# Redesigning an antibody against a conserved Coprothermobacter protein

The binder covered a helical surface on a conserved protein from Coprothermobacter, possibly a single domain of it. One long stretch ran from a lysine- and arginine-rich end, past two glycines, to a more acidic end, with further helical residues alongside. The binder was an antibody Fv.

Target sequence: MDSTKDRVLKNLRRIDGQIRGIESMISEGRSCSEILYQIVAAREALKRVGVEIAKQHICQRTSEGEDMEQEIEKIIKIIASLS

Starting design: VH: QVQLVQSGAEVKKPGSSVKVSCKASGGKSPVAFIGWVRQAPGQGLEWVGSVGQLLGRTNYARKFQGRVTITADKSSNIAYMELTSLRFEDTAVYYCAREAYYPSRADPDLWLAVLDVWGQGTTVTVSS VL: QSALTQPPSASGSPGQSVTISCTGTYNDDEDDFVVSWYQQHAGKVPKLMIFEVNRRPSGVPDRFSGSKSGNTASLTVSGLQAEDEADYYCSSLDIEDHTIVFGGGTKLTVL

This is the structural model for those sequences.
């Protein structure tokens, strides 16, 4: 069983809730800083999901005996771009 | 304060459709999410689904998937619930309610929902 | 068919305390089990009484309180009054599909 997949999906469902929260705050006319704080929180949550996906990919391919050096470098660049 | 006012009672035949409206008024801002809850005679509350008025996103209880369509007209601040292929067991009072989303105090990344403002209800009777 | 189980009835005499339970069947993190409570008088619309386990909206008397232990939430009505006679429903957000679920309801009778 892929427990990382279950964690990723759970976190994505929570992020969907955060997006509903942002939609609600915009509709209610909440302050800019409140809304921006939640946008930042959603971005950080998405970054954590990206890290989990990358870890799963690397771990699976390495346990299958694959040399992942170029793929790891590509993944690091992608994750750095999320910052 | 926000008030939700629903359209009037409907009497329908099996196999037909009903469309109930819910107008929000009296608030400082548009209502972000409208949910629909029904209650058959002598029975408990049952959530049907919801719509986000800003983006039009819908979510339906699995039991109603395929038979219900919930829409919102943000220019008029009216939400609609349409239920098709009506059966006798669809006889119920249908409420609209504001779905208020809020962050959990214990886990601020977890957002929760409650129904904090309710319409007066619309009685839908399915009879032959 | 609800994932939330409530006793069908509860009763108490004026001035007593009554507790109504709501048990979830989730295998998820207990922190994700978060309950709201609604009161419905006969022939009336439901009213939110408690949210996030133990928080009261403005205008709800403090004799209504909530708690949670594991997958069981509780609504306690202290100083029971005749006007508290109503149906009480617990509810939670199912995080997996973002649907709202209600318990079957508890009819509270004031003796």
């Amino acid at each position: 069983m892929d427990s990382t997949k279950d964690r990723v999906l759970k976190n994505l469902r929570r992020i969907d809730g955060q997006i509903r929260g942002i939609e609600s705050m915009i509709s209610e006319g909440r302050s800019c800083s409140e809304i921006l704080y939640q946008i930042v929180a959603a971005r950080e949550a998405l970054k954590r999901v990206g890290v989990e996906i990358a870890k799963q990919h690397i771990c699976q391919r390495t346990s299958e005996g694959e040399d992942m050096e170029q793929e790891i470098e590509k993944i690091i660049k992608i994750i750095a771009s999320l910052s | 304060q926000v008030q939700l006012v629903q359209s009037g009672a409907e009497v329908k035949k099996p196999g037909s459709s009903v469309k109930v409206s819910c107008k929000a008024s009296g608030g400082k801002s548009p209502v972000a999410f409208i949910g629909w809850v029904r209650q058959a005679p002598g029975q408990g509350l049952e959530w049907v689904g919801s719509v986000g008025q800003l983006l039009g996103r819908t979510n339906y209880a699995r039991k109603f998937q395929g038979r219900v369509t919930i829409t919102a007209d943000k220019s008029s601040n009216i939400a609609y619930m349409e239920l098709t292929s009506l059966r006798f067991e669809d006889t119920a009072v249908y409420y609209c309610a504001r779905e208020a989303y809020y962050p959990s105090r214990a886990d601020p990344d977890l957002w929760l929902a409650v129904l904090d403002v309710w319409g007066q209800g619309t009685t839908v009777t399915v009879s032959s | 068919q609800s994932a939330l189980t409530q006793p069908p009835s509860a009763s108490g005499s004026p001035g007593q305390s009554v507790t109504i339970s709501c048990t979830g069947t989730y295998n998820d993190d207990e922190d994700d089990f978060v309950v709201s409570w609604y009161q419905q008088h006969a022939g009336k619309v439901p009213k939110l009484m408690i949210f996030e386990v133990n928080r009261r909206p403005s205008g709800v008397p403090d004799r209504f309180s909530g708690s949670k232990s594991g997958n069981t939430a509780s609504l306690t009505v202290s100083g029971l009054q005749a006007e508290d006679e109503a149906d009480y429903y617990c509810s939670s957000l199912d995080i997996e599909d973002h649907t709202i679920v209600f318990g079957g309801g508890t009819k509270l009778t004031v003796l």

H: and L: mark the antibody's heavy and light chains, and residues without a prefix belong to the target. Numbering is sequential along each chain and follows no antibody scheme. Each step applied one or more replacements to the incumbent, the best design so far, and was compared with it. All structures and effects described here were inferred from computational prediction, and none was measured.

## Step 1: H:G52→D

H:G52→D left predicted binding essentially unchanged. The CDR-H2 glycine had only grazed E23, and the aspartate put a like charge beside it. H:A32 lost its packing on S24 and backbone hydrogen bonds to E23 and R13 disappeared, while H:S29 gained contact with S27. These unfavorable-looking shifts carried no clear cost, and the starting design remained the incumbent.

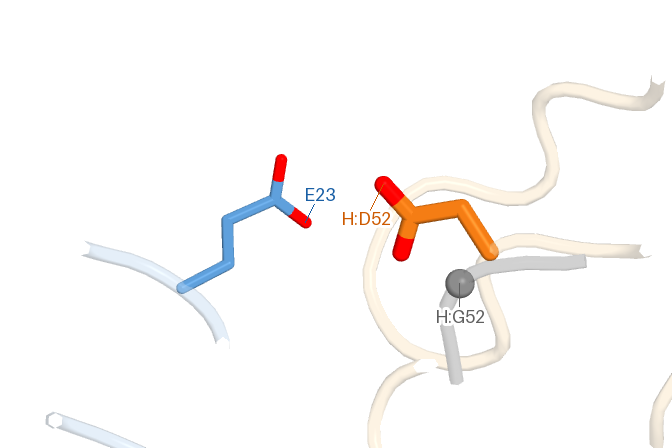
H:G52→D beside E23, with the old side chain in gray, the new one in orange and target residues in blue. In every panel, a dashed line is a polar contact in that particular model; the text follows the consensus of the predictions, so the two can differ.

## Step 2: H:R57→Y + H:D107→Q

With H:R57→Y + H:D107→Q, the modelled interaction got weaker. H:R57 in CDR-H2 had formed salt bridges with D16 and E23 while lying against the like-charged R20, and H:D107 in CDR-H3 had paired with R14. Neutral side chains cannot form such bridges, but the variant could not be placed reliably and neither replacement could be singled out. Both were dropped.

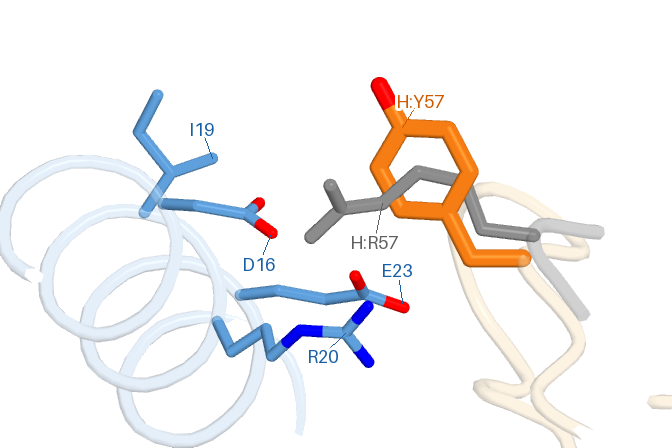
H:R57→Y with target residues D16, I19, R20 and E23.

## Step 3: H:L110→G

H:L110→G was expected to reduce affinity. This CDR-H3 leucine had rested against R14, whose hydrocarbon stem offers a nonpolar surface. No trustworthy binding geometry emerged for the variant. Glycine both removes packing and makes a loop more flexible, and either could explain the loss. The leucine stayed.

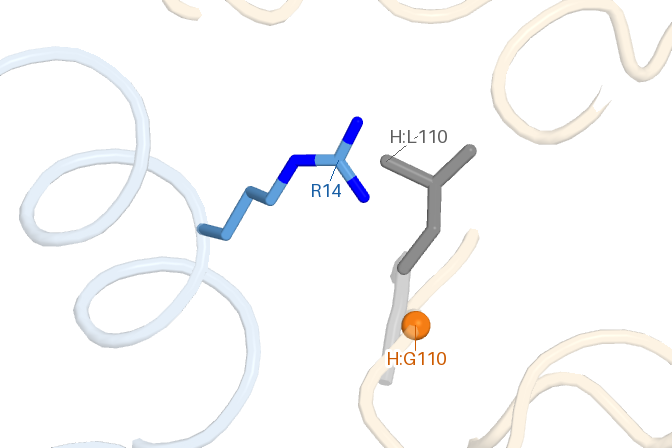
H:L110→G next to R14.

## Step 4: H:F33→G + H:L54→I

Predicted binding was weaker after H:F33→G + H:L54→I. The CDR-H1 phenylalanine had lain across R20 and E23, and the CDR-H2 leucine against E23. Deleting a ring is the more drastic change, but isoleucine also differs from leucine in shape. With the variant's position uncertain, their shares could not be separated, and neither was kept.

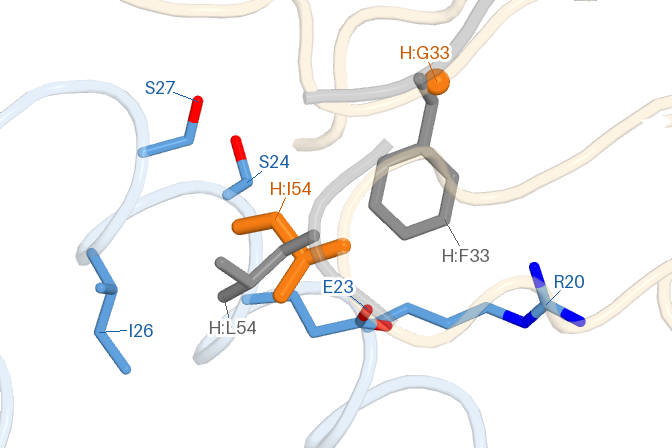
H:F33→G + H:L54→I near R20, E23, S24, I26 and S27.

## Step 5: H:L55→H + H:W111→L

H:L55→H + H:W111→L gave what was expected to be a weaker binder. H:L55 had touched E23 and hydrogen-bonded to it through the backbone. H:W111 in CDR-H3 had covered G17, Q18, G21, M25 and Q38. Glycines leave room on a helix for a broad ring, which leucine would probably fill less well. The new complex was too uncertain to confirm this or exclude an effect of the histidine, and the incumbent stood.

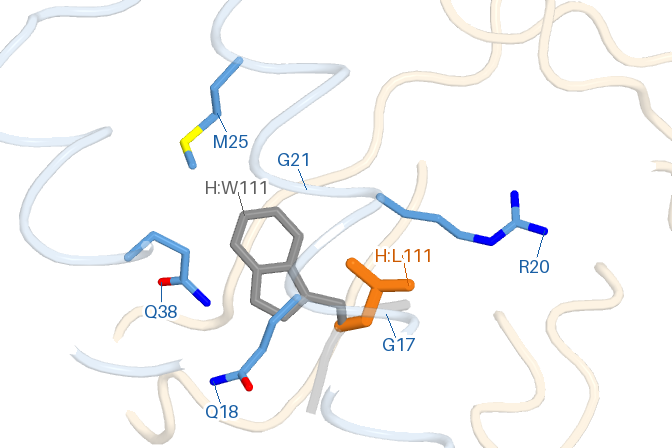
H:W111→L over G17, Q18, G21, M25 and Q38.

## Step 6: H:Y101→F + L:H98→Q

Predicted affinity increased with H:Y101→F + L:H98→Q. In CDR-H3, phenylalanine packed on R20 as tyrosine had, so the hydroxyl appeared dispensable. In CDR-L3, glutamine preserved the histidine's hydrogen bond to the R13 backbone and its packing on R20. It gave up packing on D16 but added a hydrogen bond to R20 through its own backbone.

That bond may have helped, although H:L55 lost its bond to E23 and neither replacement was tested alone. The pair became the new incumbent.

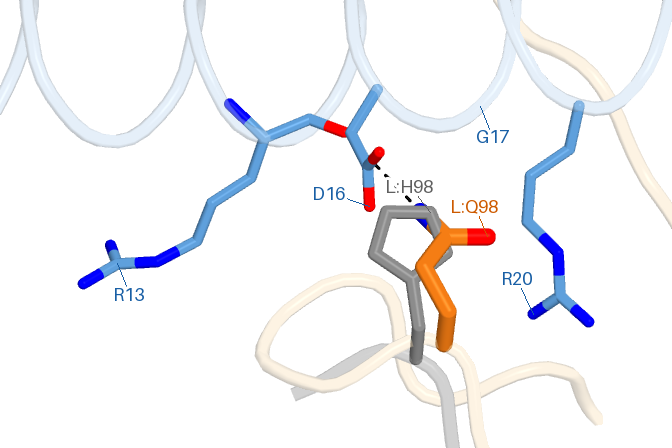
L:H98→Q with R13, D16, G17 and R20.

## Step 7: H:R57→G + H:D107→T

H:R57→G + H:D107→T made predicted binding much weaker. Glycine gave up the arginine's salt bridge with D16 and its packing on R20, while threonine merely brushed R14. H:L110 also came away from R14, and CDR-L3 lost contacts with R13 and R20, though H:L55 regained its bond to E23. A loosened hold around R14 was one plausible cause, and the pair was discarded.

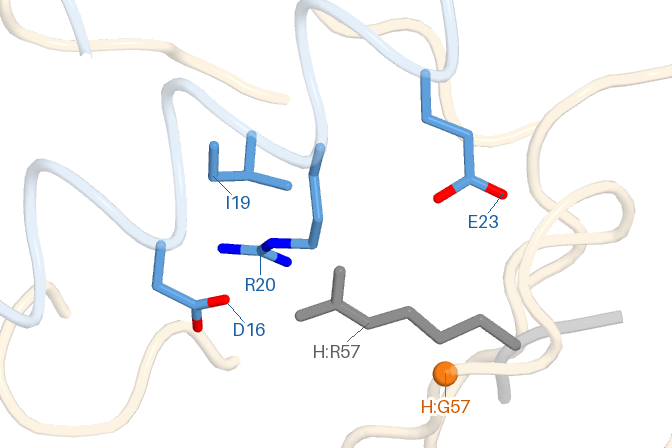
H:R57→G near D16, I19, R20 and E23.

## Step 8: H:P30→L + H:A32→H + L:I95→E

Predicted affinity fell sharply with H:P30→L + H:A32→H + L:I95→E. In CDR-H1, the proline had skimmed S27 and E28, and the alanine had fitted against S24 and E28. L:I95 in CDR-L3 had packed on R13. Larger residues might have crowded the helix, and glutamate sacrificed a nonpolar side chain, but no dependable arrangement emerged to test either idea. None was retained.

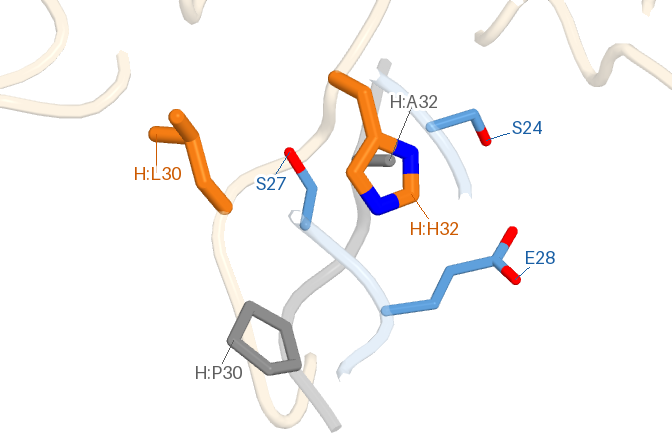
H:P30→L + H:A32→H facing S24, S27 and E28.

## Step 9: H:L54→F + H:D109→N

H:L54→F + H:D109→N was expected to be a far weaker binder. The leucine had contacted I26, while H:D109 in CDR-H3 had hydrogen-bonded to Q18 and formed a salt bridge with R48. Asparagine is similar in size to aspartate but lacks the charge for that bridge, and phenylalanine needs more room than leucine. How the variant would sit remained unresolved, and it was set aside.

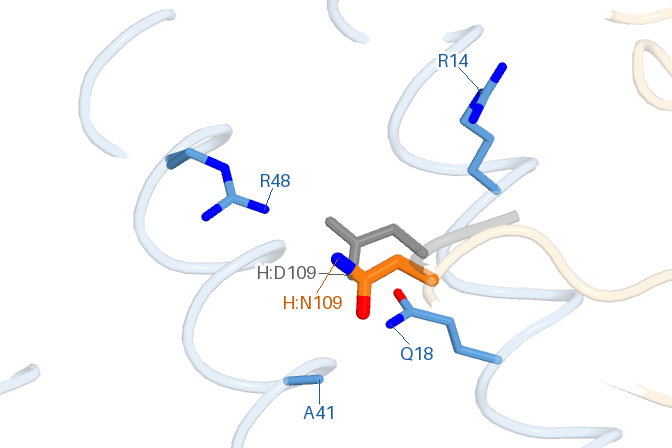
H:D109→N among R14, Q18, A41 and R48.

## Step 10: H:P30→I + L:I95→W + L:E96→P

The modelled interaction weakened with H:P30→I + L:I95→W + L:E96→P. Like the proline before it, H:I30 hardly met the target. The tryptophan packed on R14 instead of R13, and L:P96 exchanged the glutamate's packing on R13 for a backbone hydrogen bond. L:Q98 picked up contact with R13 but lost its bond to R20. The rearranged CDR-L3 may have fitted less well, and the incumbent was unchanged.

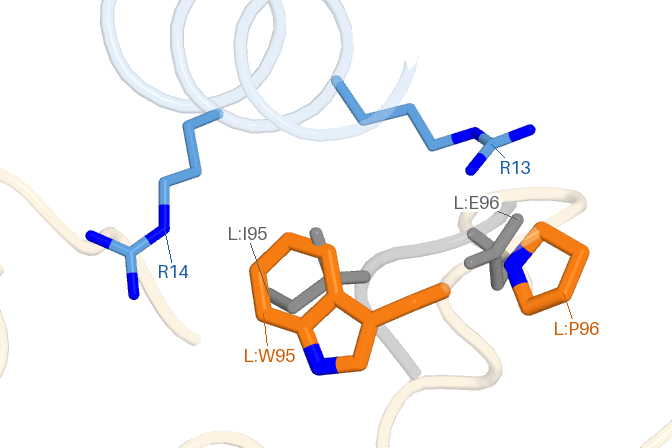
L:I95→W + L:E96→P beside R13 and R14.

## Step 11: H:L54→F

On its own, H:L54→F decreased predicted affinity. The ring lay against S27 instead of the hydrophobic I26, and the light chain lost packing on R13 and a hydrogen bond to R20. An aromatic ring apparently suited this site less well than leucine, which was kept. The decline was smaller than in step 9, suggesting that H:D109→N had added to the loss there.

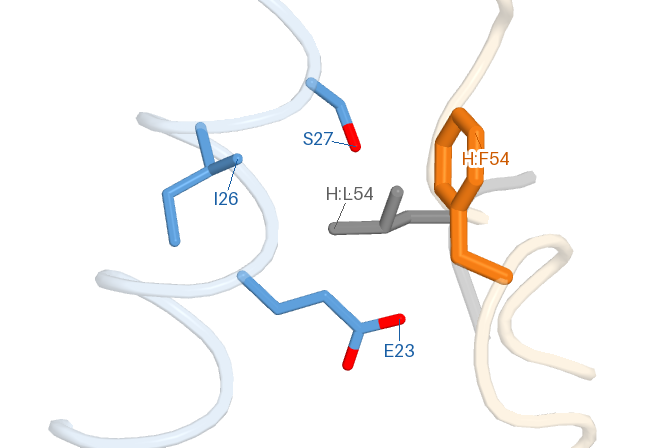
H:L54→F with E23, I26 and S27.

## Step 12: H:Q53→A + H:F101→W + L:E96→M

H:Q53→A + H:F101→W + L:E96→M was expected to enhance affinity. Neither residue at H:53 in CDR-H2 made a lasting contact. The tryptophan kept the packing on R20 and extended it to G17. Where glutamate had rested on R13, methionine reached L9 and K10, while its backbone hydrogen-bonded to R13.

H:P30 and H:L54 also gained contacts with S27, whereas H:F33 left S24 and L:Q98 lost its bond to R20. Broader nonpolar coverage was a reasonable explanation, though no single replacement could be credited. All three entered the incumbent.

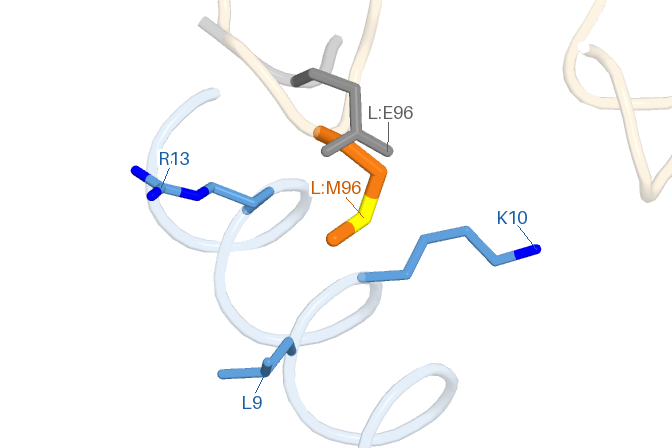
L:E96→M alongside L9, K10 and R13.

## Step 13: H:L54→I + H:D107→G + H:L110→E

Predicted binding was weaker with H:L54→I + H:D107→G + H:L110→E. Isoleucine touched only E23, where leucine had also reached I26 and S27. Glycine removed the salt bridge to R14, and H:E110 formed one in place of the leucine's packing. L:D29 lost a bridge to K10 as well. The relocated charge apparently could not make up for the combined losses, so the set was dropped.

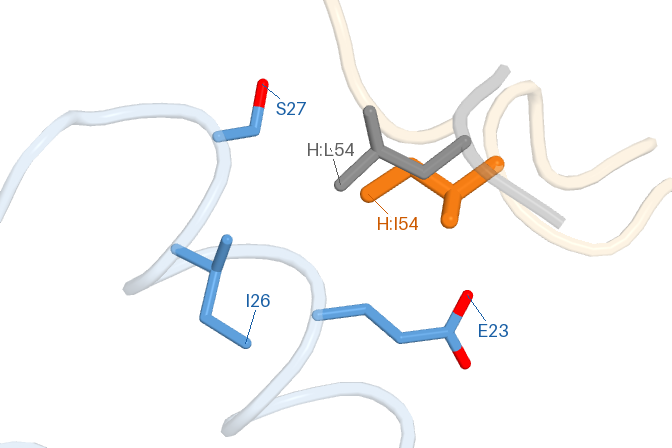
H:L54→I facing E23, I26 and S27.

## Step 14: H:P30→G + H:W101→H + L:M96→E

H:P30→G + H:W101→H + L:M96→E lowered predicted affinity. Glycine lost the proline's backbone hydrogen bond to S27, and the smaller histidine ring held R20 but not G17. Glutamate kept the backbone bond to R13 while leaving L9 and K10, and L:I95 slipped off R13. This undid much of the coverage gained in step 12, consistent with that coverage being useful. The incumbent was retained.

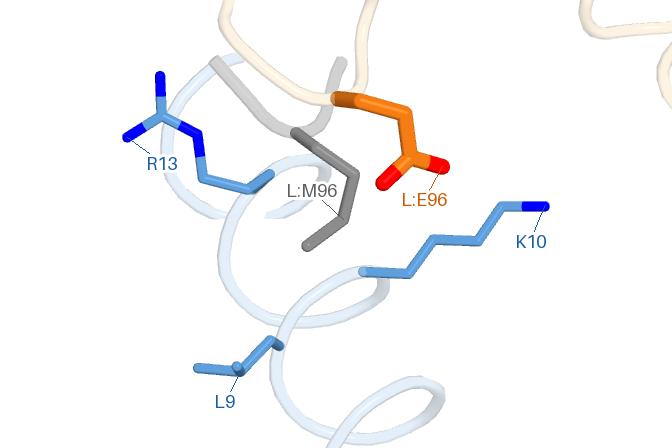
L:M96→E near L9, K10 and R13.

## Step 15: H:L54→Y + H:D107→L + L:I95→K

The modelled interaction became far weaker with H:L54→Y + H:D107→L + L:I95→K. Tyrosine packed on S27 and hydrogen-bonded to it, but abandoned E23 and I26. H:L107 could not replace the salt bridge to R14. The lysine scarcely reached R13, perhaps repelled by this basic region. Packing on L9, S24 and E28 also vanished, so the losses spanned the site, and nothing was carried forward.

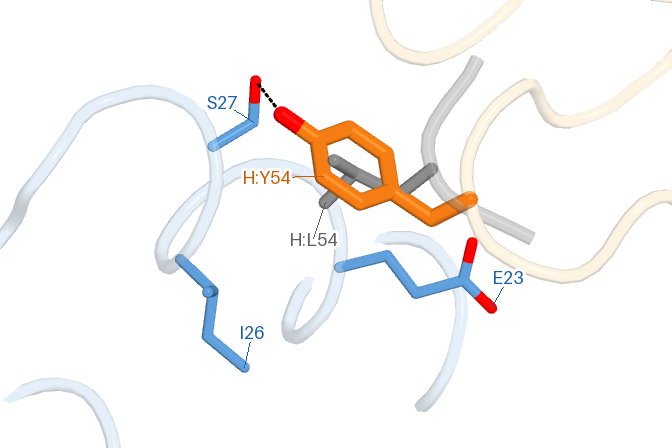
H:L54→Y next to E23, I26 and S27.

## Step 16: H:P103→Q

Predicted binding was stronger with H:P103→Q. The CDR-H3 proline had made no persistent contact, and glutamine only just reached Q38, so the contacts did not explain the gain. Removing proline's backbone constraint may have let the loop settle more favorably. This variant became the incumbent.

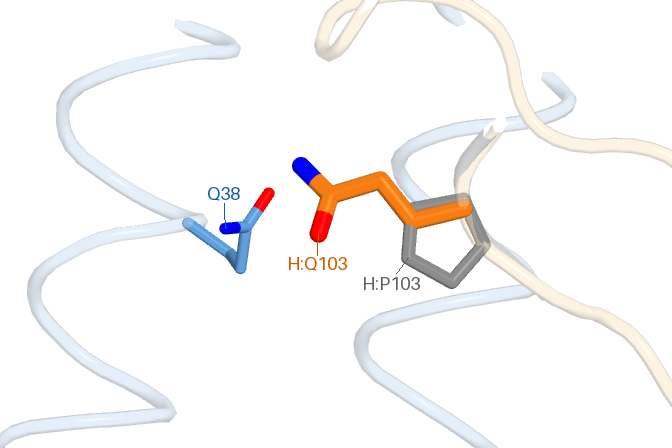
H:P103→Q near Q38.

## Step 17: H:F33→Y + H:D109→N + H:L110→E

H:F33→Y + H:D109→N + H:L110→E was expected to reduce affinity greatly. Tyrosine kept the ring's contacts and added a hydrogen bond to E23. Asparagine traded the R48 salt bridge for hydrogen bonds to Q18 and Q38 and packing on A41. H:E110 hardly engaged R14, and H:D107 lost its bridge to that arginine too.

New hydrogen bonds from H:Q103 to R30 and H:W111 to Q38 came with lost light-chain packing on K10 and R13. The extra polar contacts seemingly could not offset the loosened hold on the basic residues, and the incumbent stood.

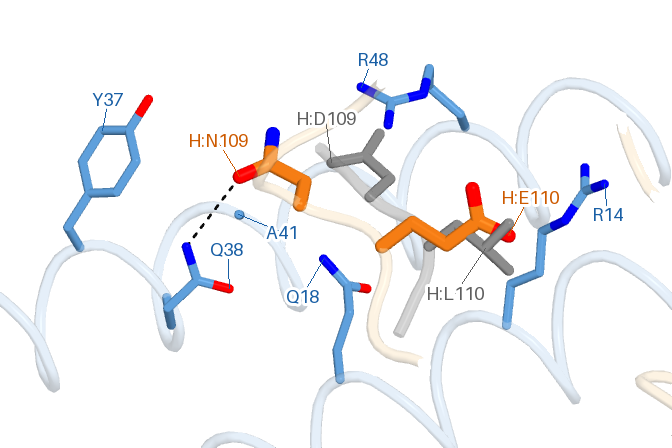
H:D109→N + H:L110→E with R14, Q18, Q38, A41 and R48.

## Step 18: H:R57→H + L:D29→E

H:R57→H + L:D29→E made no appreciable difference to predicted affinity. Histidine lost the salt bridges to D16 and E23, but also ended the arginine's close approach to R20. In CDR-L1, both acidic residues only grazed K10. Lost attraction and relieved repulsion may have balanced, which would point toward H:D107 as the more important loss in steps 2 and 7. The incumbent was not displaced.

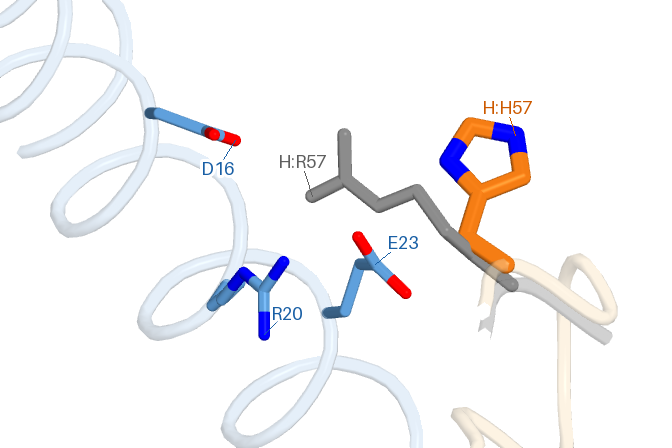
H:R57→H with D16, R20 and E23.

## The final design

The best design came from step 16 and differed from the start by H:Q53→A + H:Y101→W + H:P103→Q + L:E96→M + L:H98→Q. It was expected to be a much stronger binder than the starting antibody, although its predicted interface was only moderately certain.

Final design: VH: QVQLVQSGAEVKKPGSSVKVSCKASGGKSPVAFIGWVRQAPGQGLEWVGSVGALLGRTNYARKFQGRVTITADKSSNIAYMELTSLRFEDTAVYYCAREAWYQSRADPDLWLAVLDVWGQGTTVTVSS VL: QSALTQPPSASGSPGQSVTISCTGTYNDDEDDFVVSWYQQHAGKVPKLMIFEVNRRPSGVPDRFSGSKSGNTASLTVSGLQAEDEADYYCSSLDIMDQTIVFGGGTKLTVL

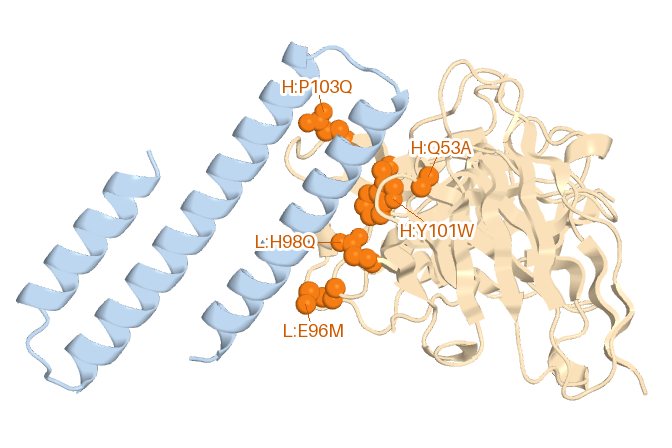
The final complex, with the target in pale blue, the binder in pale orange and side chains that differ from the start as orange spheres.

## What this target wants from a binder

The predictions favored both charge pairing and nonpolar packing at the target's basic residues. Aspartates at H:107, H:109 and L:32 met R14, R48 and K10, respectively. Every variant lacking H:D107 or H:D109 had weaker predicted binding, though each carried other replacements. H:L110 lay against R14, L:I95 against R13, and L:M96 against L9 and K10, while L:Q98 hydrogen-bonded to the R13 backbone.

In the middle of the site, the favored designs used broad rings: H:W111 over G17 and G21, H:W101 on G17 and R20, and H:F33 across R20 and E23. Toward the acidic end they kept compact H:P30 and H:A32, with H:L54 reaching I26. Glutamine was preferred to proline at H:103 for unclear reasons, while H:R57 appeared replaceable despite its salt bridges.

The clearest changes to avoid, each tested alone, were glycine at H:110 and phenylalanine at H:54. Combined replacements also argued against neutralizing the CDR-H3 aspartates, shrinking the central rings, or putting a charge in place of the nonpolar side chains at H:110, L:95 and L:96.